# Tuning an antibody Fv against a Helcobacillus universal stress protein

The target is a nucleotide-binding universal stress protein of the UspA family from Helcobacillus, or possibly one domain of it. The antibody's site lies mainly toward its C-terminus, around a helix and the neighboring loops.

Target sequence: MSIVVGYIPTAEGDAALGAALAWAESSGSSVVIANLQRGSSPDPRHATADQLESARARGTEAGLSVAVRTVQVPEDVSTSTGLIRLVEEEGADALTIGVRRNREFAPHLLGSTVQHILLDAPCDVLVA

Starting Fv: VH: QVQLQHSGGGLEQPGGSLRISCAASGFAFSTNIMSWVRQAPGKGLQWVSTIIAAIDETHYADSVRGRFTVSRDTSKNMVYLQMNSLRVEDTALYYCVKLVRQIYFWGQGTLVTVSS VL: DIQMTQSPATLSVSPGETVTLSCRASQSVDKYLAWYRHKAGQAPMILVSGGSNRVSGAPARFSGSGYGTEFTLTITSLQSEDFAVYYCLQYYLFLGTFGQGTKVEVK

Backbone model:
Amino acid sequence: MSIVVGYIPTAEGDAALGAALAWAESSGSSVVIANLQRGSSPDPRHATADQLESARARGTEAGLSVAVRTVQVPEDVSTSTGLIRLVEEEGADALTIGVRRNREFAPHLLGSTVQHILLDAPCDVLVA
Amino acid sequence: QVQLQHSGGGLEQPGGSLRISCAASGFAFSTNIMSWVRQAPGKGLQWVSTIIAAIDETHYADSVRGRFTVSRDTSKNMVYLQMNSLRVEDTALYYCVKLVRQIYFWGQGTLVTVSS
Amino acid sequence: DIQMTQSPATLSVSPGETVTLSCRASQSVDKYLAWYRHKAGQAPMILVSGGSNRVSGAPARFSGSGYGTEFTLTITSLQSEDFAVYYCLQYYLFLGTFGQGTKVEVK
């Protein structure tokens, strides 16, 4: 059993990681931290090596099996497509992602990435 | 392969209440999108309600809003439709369906009849 | 609030013919459009999802195409079981809506 986390070093990404770790602990699953990087240029929004190790350490300090996968996504491929492909390659049973929610409720405000993942992912999805 | 087992249904009088349910096997409901669809005698298919487990949201067709409530029990892989203030026009065969990547109708649905 | 309009409402054809059914959305539904065949006395059968992806178990004679607001279902070499009502369903934004149906009947 494995759970993939779509990770970015933000409050939303950390919430998604926390949800994945809690799920893994209760289910006896391993965790794969997905670090997707679009394009070839450095981007300050990408996780640093230290941030990725800190994220991994949260899980290993809790006694969980945690791996990090850094995947380069071509600029003409959406982040959601890249994440779905990684879930397929890992044969993952679940995926967690973080989203910043507007206080106004409306499903059409979730953004195209979250909608794509919720409609097309081949596994359970948890939005934190 | 995904299978959806319906239960509940039956005959009720106008103004009455009834709960129908759907049990899933072959996948978990906890983060999935599930819907209820109905077909009245001699009519087309009508969307009734959706529960979006991932964001804990529910949506309803105007004709049932305020009267029907969709809910789920993730520990039992169950989705429910509570139907209150039933009307004759709610008479239909009710299906639960998964509205994501792999949309399926399983079994024969469950019949709800509302008549005096 | 997405409205789905199917055309034609009724199609009278002979077995073995090839037909194309249309479905139009009032606003873009991206690729999130499914096609169903519904024979009287049976549960609806999904044929196509995601606009063009024939579902496992659906006969190869069914093919879907389209994106955004305009979608089609093509049935090659109609069989006796294909005389039925066909529905499109949009599932964009998680708010499903069916078209009113196209009845395919024997000429």

All structures and binding outcomes here are computational predictions, and none has been measured in an assay. Residues are numbered sequentially along each chain, not by an antibody scheme.

In the starting model, light-chain Lys31 forms a salt bridge with target Asp120, and light-chain Tyr32 hydrogen-bonds to the same residue. Light-chain Phe94 rests against target Leu110, Gln115, Leu118 and Leu119. Each variant is built on and compared with the incumbent, the best design so far.

## Heavy-chain Ile52Leu

Heavy-chain Ile52, in CDR-H2, has no steady contact with the target. Changing it to leucine is computed to be neutral, so the incumbent stays.

Leu52 meets target Leu110 and the pose shifts. The heavy chain gains contacts with target Trp23, His108 and Val127 but loses a salt bridge to target Glu88, and these effects may cancel.

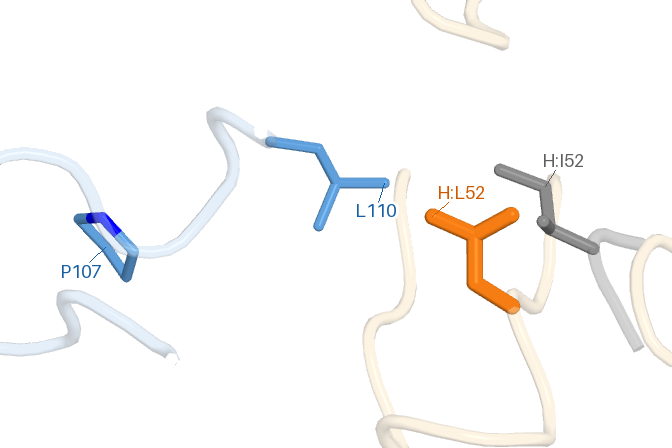
Heavy-chain Ile52Leu, with the old side chain gray, the new one orange, and target Pro107 and Leu110 blue. Here and below, any dashes link polar atoms that lie close in one sampled model; only those that persist from model to model count as bonds in the text.

## Light-chain Tyr91Glu

Light-chain Tyr91, in CDR-L3, only grazes target Leu119. Replacing it with glutamate leaves predicted stability about the same, and the change is not kept.

Glu91 finds no steady partner, and contacts elsewhere with target Glu88 and Gln115 lapse. The ring apparently contributes little in this pose.

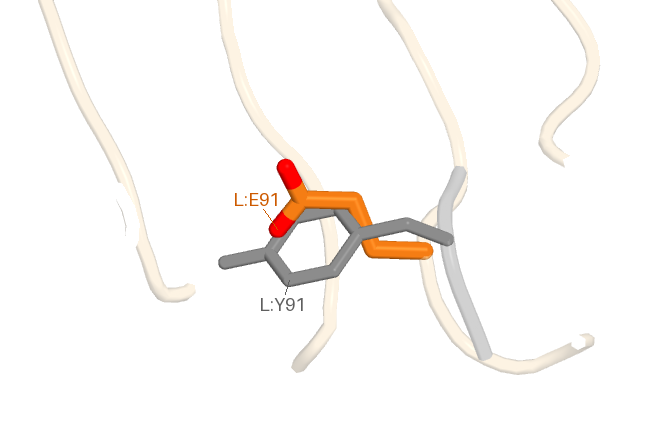
Light-chain Tyr91Glu, with the old binder laid onto the new pose and no target residue near enough to draw.

## Heavy-chain Ser30Gly

Heavy-chain Ser30, in CDR-H1, brushes target Asp124. Reducing it to glycine is predicted to stabilize the complex, and this variant becomes the incumbent.

Gly30 has no steady contact itself, but the pose shifts. Heavy-chain Ala28 now lies against target Trp23 and Asp124, with a backbone hydrogen bond to the latter, while contacts with target Glu88 and Gln115 are lost. Glycine's backbone freedom may let the loop settle closer.

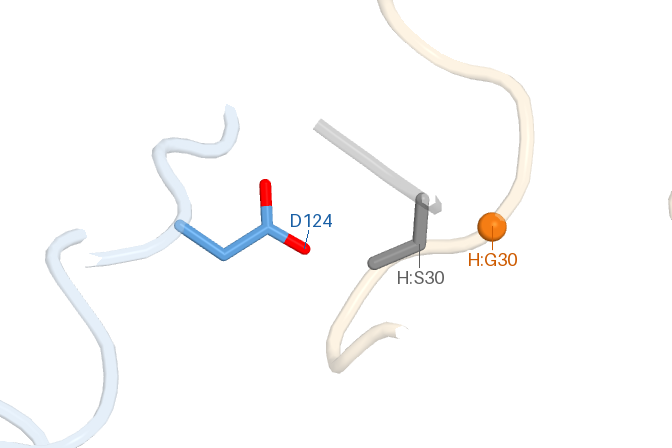
Heavy-chain Ser30Gly beside target Asp124.

## Heavy-chain Asp56Trp

Heavy-chain Asp56, in CDR-H2, forms a salt bridge with target Arg103. Tryptophan here is computed to be unfavorable and is dropped.

Trp56 merely skims target Arg101, and CDR-H1 loses backbone hydrogen bonds to target Asp124. A bulky ring with little to rest on is probably a poor exchange for a charge pair.

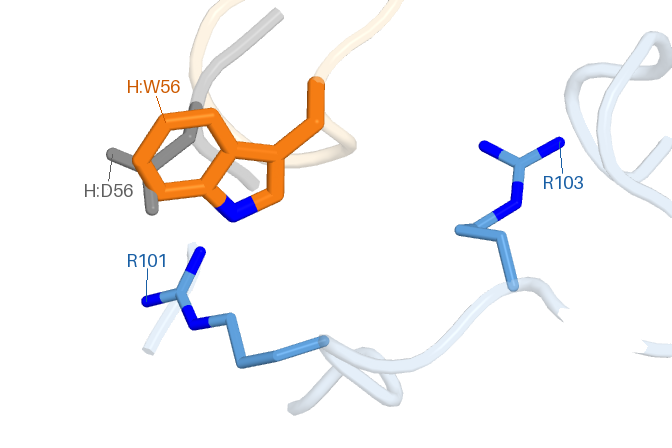
Heavy-chain Asp56Trp with target Arg101 and Arg103.

## Heavy-chain Ala54Val

Heavy-chain Ala54, also in CDR-H2, touches target Val127 and makes a backbone hydrogen bond to target Arg101. Enlarging it to valine is predicted to destabilize the complex, so alanine stays.

Val54 keeps both contacts and reaches target Ala128, while heavy-chain Arg101 gains a salt bridge to target Asp124. However, heavy-chain Phe29 loses its backbone hydrogen bond to that aspartate, which may outweigh the gains.

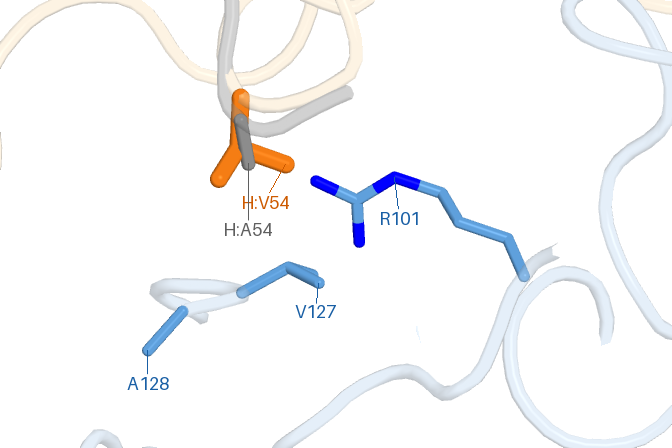
Heavy-chain Ala54Val with target Arg101, Val127 and Ala128.

## Heavy-chain Arg101Ser and light-chain Tyr92Leu

Heavy-chain Arg101, in CDR-H3, leans on target Pro122, and light-chain Tyr92, in CDR-L3, makes a backbone hydrogen bond to target Gln115. Changing them to serine and leucine is computed to be favorable, and both changes are carried forward.

The new residues keep those contacts. Heavy-chain Val100 gains contact with target Cys123, heavy-chain Gln102 stops packing against target Asp120, and the backbone bond to target Arg101 passes from heavy-chain Ala54 to Ile55. Smaller side chains may let the loops seat better, but neither change can be credited alone.

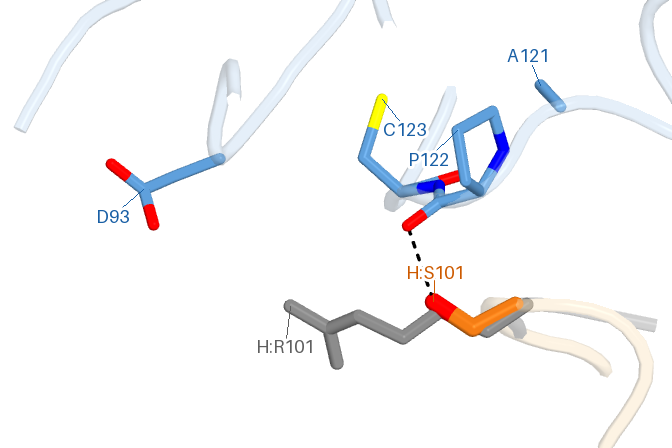
Heavy-chain Arg101Ser with target Asp93, Ala121, Pro122 and Cys123.

## Heavy-chain Ile52Val, Glu57Thr and Gln102Glu

In CDR-H2, heavy-chain Ile52 now grazes target Leu110, and Glu57 rests on target His108. In CDR-H3, Gln102 lightly touches target Leu119, Asp120 and Ala121. Changing the three to valine, threonine and glutamate is predicted to destabilize the complex severely, and the incumbent stands.

Val52 only brushes target Leu118, and the other two have no steady partner. Contacts elsewhere with target Arg101, Asp124 and Leu126 disappear. Repulsion between the new glutamate and target Asp120 is a plausible cause, though this variant does not isolate it.

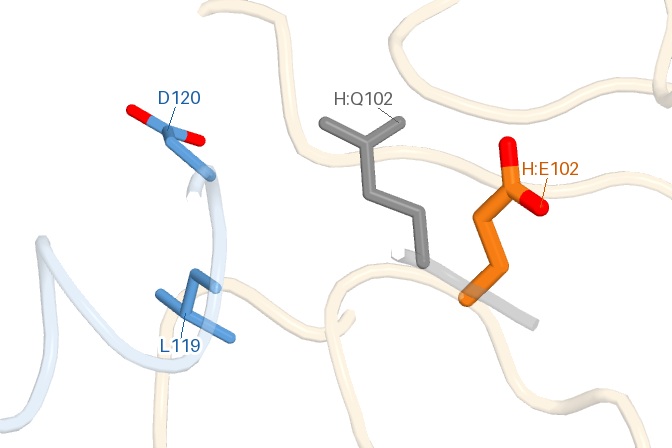
Heavy-chain Gln102Glu with target Leu119 and Asp120.

## Heavy-chain Phe29Val and Lys98Asn, light-chain Tyr91Leu

Heavy-chain Phe29, in CDR-H1, nestles among target Trp23, Ala94, Thr96, Asp124, Val125 and Leu126. Heavy-chain Lys98, in CDR-H3, forms a salt bridge with target Asp124, and light-chain Tyr91 now sits against target Leu119. Substituting valine, asparagine and leucine is computed to be highly unfavorable, and none is kept.

The variant cannot be placed reliably on the target, so its contacts are unknown. Removing a well-packed ring and a charge pair together may leave the heavy chain poorly anchored.

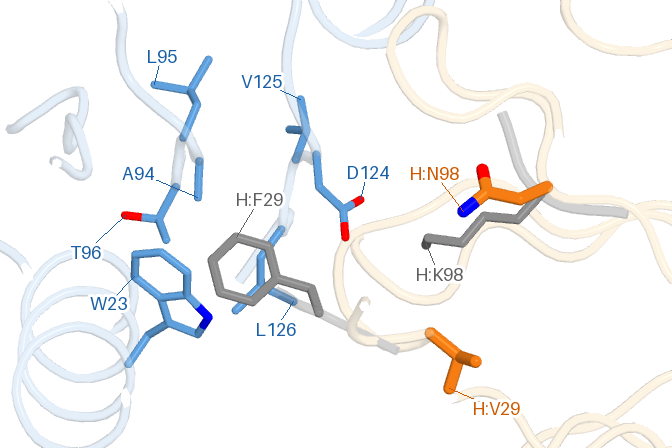
Heavy-chain Phe29Val and Lys98Asn laid onto the earlier design's pose, with target residues including Trp23, Ala94, Asp124 and Leu126.

## Heavy-chain Phe27Leu and Phe29Tyr, light-chain Tyr32Ile

Heavy-chain Phe27 skims target Asp124, while Phe29 occupies the largely hydrophobic patch by target Trp23. Light-chain Tyr32, in CDR-L1, lies against target Leu119 and Asp120 and hydrogen-bonds to the latter. Leucine, tyrosine and isoleucine at these positions are predicted to destabilize the complex greatly, and the variant is discarded.

Again no trustworthy pose emerges. The added hydroxyl at heavy-chain position 29 may suit the patch poorly, and isoleucine's side chain cannot hydrogen-bond, but the effects cannot be separated.

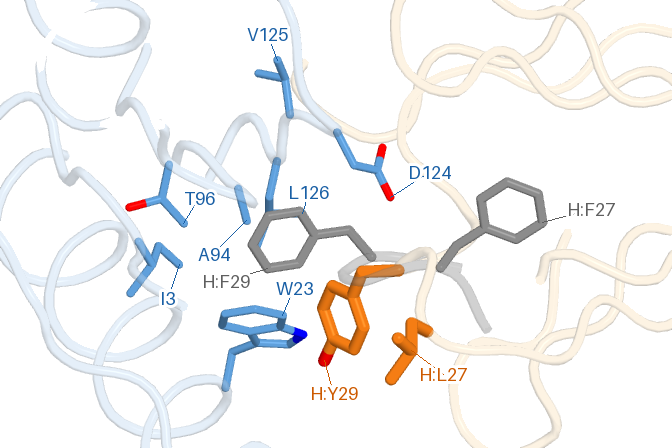
Heavy-chain Phe29Tyr and Phe27Leu laid onto the earlier design's pose, with target residues including Ile3, Trp23, Asp124 and Leu126.

## Light-chain Tyr91Phe

Light-chain Tyr91 rests on target Leu119, and phenylalanine removes only its hydroxyl. The computed effect is neutral, so the incumbent remains.

Phe91 touches that leucine more faintly, and the pose shifts. CDR-H3 gains hydrogen bonds to the backbone of target Leu119 and Asp120, while heavy-chain Ala28 loses its bonds to target Trp23 and Asp124. The trade appears even.

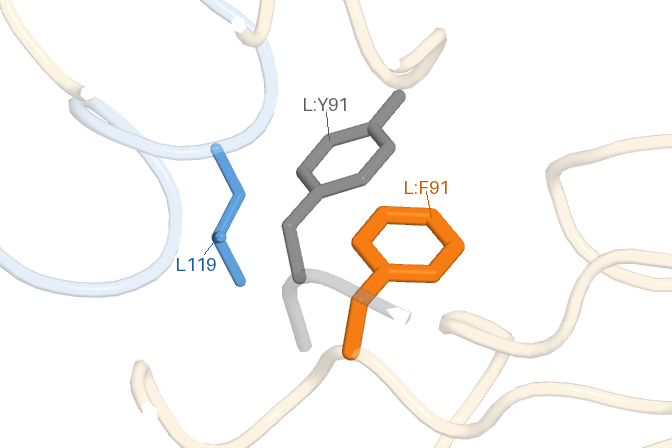
Light-chain Tyr91Phe beside target Leu119.

## Light-chain Asp30Glu, Tyr91Phe and Leu93Ser

Light-chain Asp30, in CDR-L1, has no steady partner. In CDR-L3, Tyr91 rests on target Leu119 and Leu93 grazes target Gln115. Together, glutamate, phenylalanine and serine are predicted to stabilize the complex, giving a new incumbent.

Glu30 hydrogen-bonds to target His116, Phe91 brushes target Leu119, and Ser93 makes no lasting contact. The heavy chain gains contacts with target Leu118 and Pro122 and a backbone bond from Gly30 to target Asp124, although its Ala28 lets go of target Trp23. Since Tyr91Phe alone is neutral, the gain probably involves the other changes, perhaps through glutamate's longer reach.

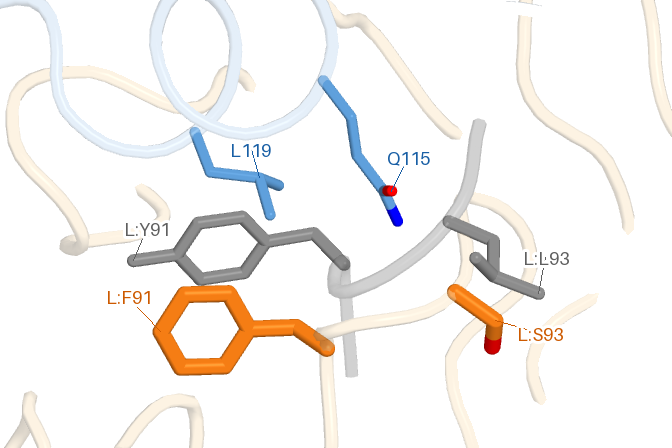
Light-chain Tyr91Phe and Leu93Ser with target Gln115 and Leu119.

## Heavy-chain Glu57Thr and Thr58Glu

Neither heavy-chain Glu57 nor Thr58, in CDR-H2, steadily touches the target in the incumbent. Swapping them makes no appreciable predicted difference, and the swap is not kept.

Thr57 skims target Pro107 and His108, and Glu58 has no partner, suggesting a tolerant edge of the interface.

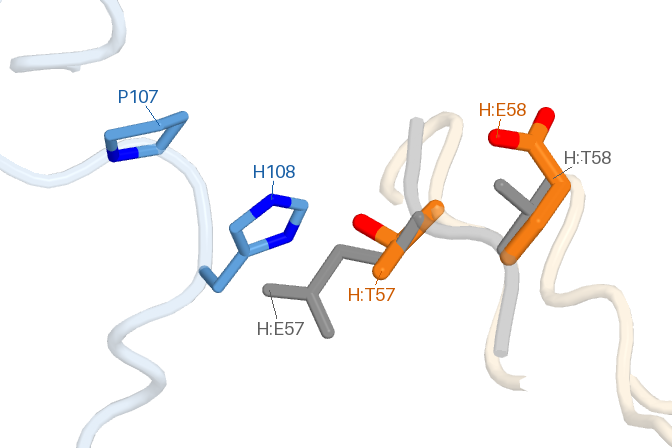
Heavy-chain Glu57Thr and Thr58Glu with target Pro107 and His108.

## Heavy-chain Ala28Tyr and Ser101Tyr

Heavy-chain Ala28 makes a backbone hydrogen bond to target Asp124. Heavy-chain Ser101 bonds backbone to backbone with target Ala121 and touches target Pro122. Tyrosine at both positions is computed to be unfavorable, so the incumbent holds.

Tyr101 still meets the proline, but Tyr28 only grazes the aspartate, and both hydrogen bonds are gone. Heavy-chain Phe29 also loses its hold on target Trp23 and Asp124. One or both rings may keep the loops from lying close to the target.

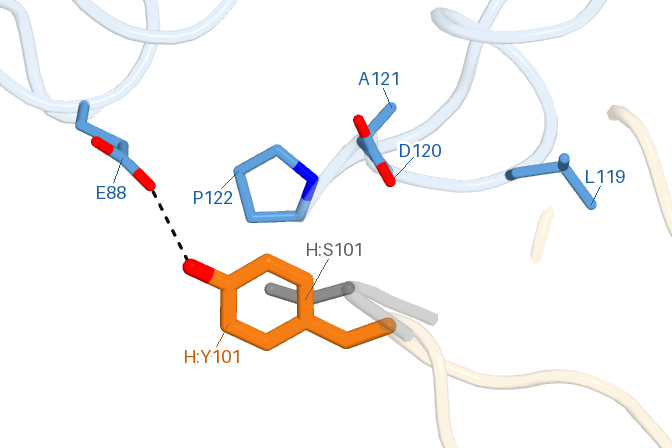
Heavy-chain Ser101Tyr with target Glu88 and Leu119 through Pro122.

## Heavy-chain Gln102Gly

Heavy-chain Gln102 touches and hydrogen-bonds to target Asp120, and bonds backbone to backbone with target Leu119. With glycine here, predicted stability is about unchanged, and the incumbent is retained.

The backbone bond survives, while the contacts with target Asp120 vanish, along with some made by heavy-chain Phe29 and Ser101. The side chain seems dispensable, though the contacts do not explain why these losses cost so little.

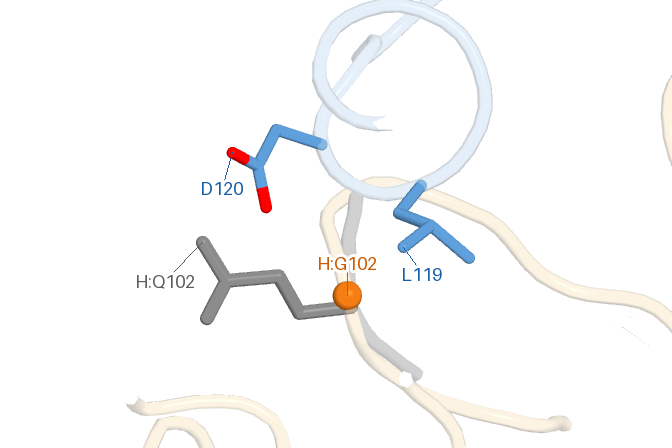
Heavy-chain Gln102Gly with target Leu119 and Asp120.

## The resulting design

The best design carries heavy-chain Ser30Gly and Arg101Ser with light-chain Asp30Glu, Tyr91Phe, Tyr92Leu and Leu93Ser. It is computed to be far more favorable than the start, and its interface is modelled with confidence.

Final Fv: VH: QVQLQHSGGGLEQPGGSLRISCAASGFAFGTNIMSWVRQAPGKGLQWVSTIIAAIDETHYADSVRGRFTVSRDTSKNMVYLQMNSLRVEDTALYYCVKLVSQIYFWGQGTLVTVSS VL: DIQMTQSPATLSVSPGETVTLSCRASQSVEKYLAWYRHKAGQAPMILVSGGSNRVSGAPARFSGSGYGTEFTLTITSLQSEDFAVYYCLQFLSFLGTFGQGTKVEVK

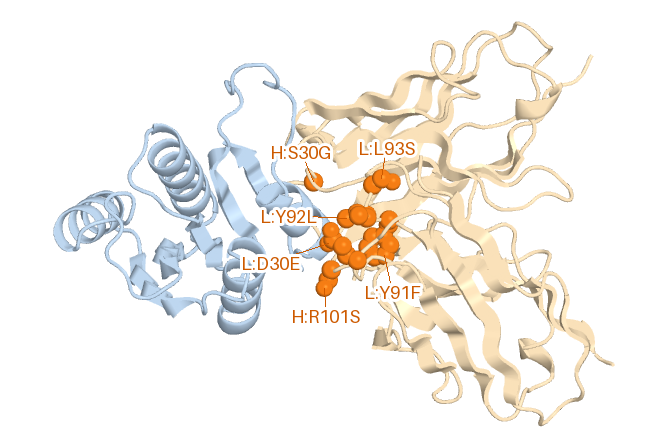
The whole final complex, with the target pale blue, the binder pale orange and side chains that differ from the start as orange spheres.

## What this target wants from a binder

The predictions favor partners for two target aspartates. Target Asp124 takes a positive charge from heavy-chain Lys98 and backbone hydrogen bonds from CDR-H1. Target Asp120 pairs with light-chain Lys31 and Tyr32, while light-chain Glu30 reaches nearby target His116.

They also favor hydrophobic cover. Heavy-chain Phe29 sits against target Trp23, Ala94 and Leu126. Heavy-chain Ile33, Ile52, Ile55 and Leu99 join light-chain Phe94 over target Leu110, Leu118 and Leu119, although most of these positions are never varied.

Small residues at heavy-chain positions 28, 30, 54 and 101 are favored, probably because they let the backbone approach the target. The predictions argue against valine at heavy-chain position 54 and tryptophan in place of heavy-chain Asp56. On the less direct evidence of combined changes, they also discourage a negative charge at heavy-chain position 102 and replacing heavy-chain Phe29, heavy-chain Lys98 or light-chain Tyr32.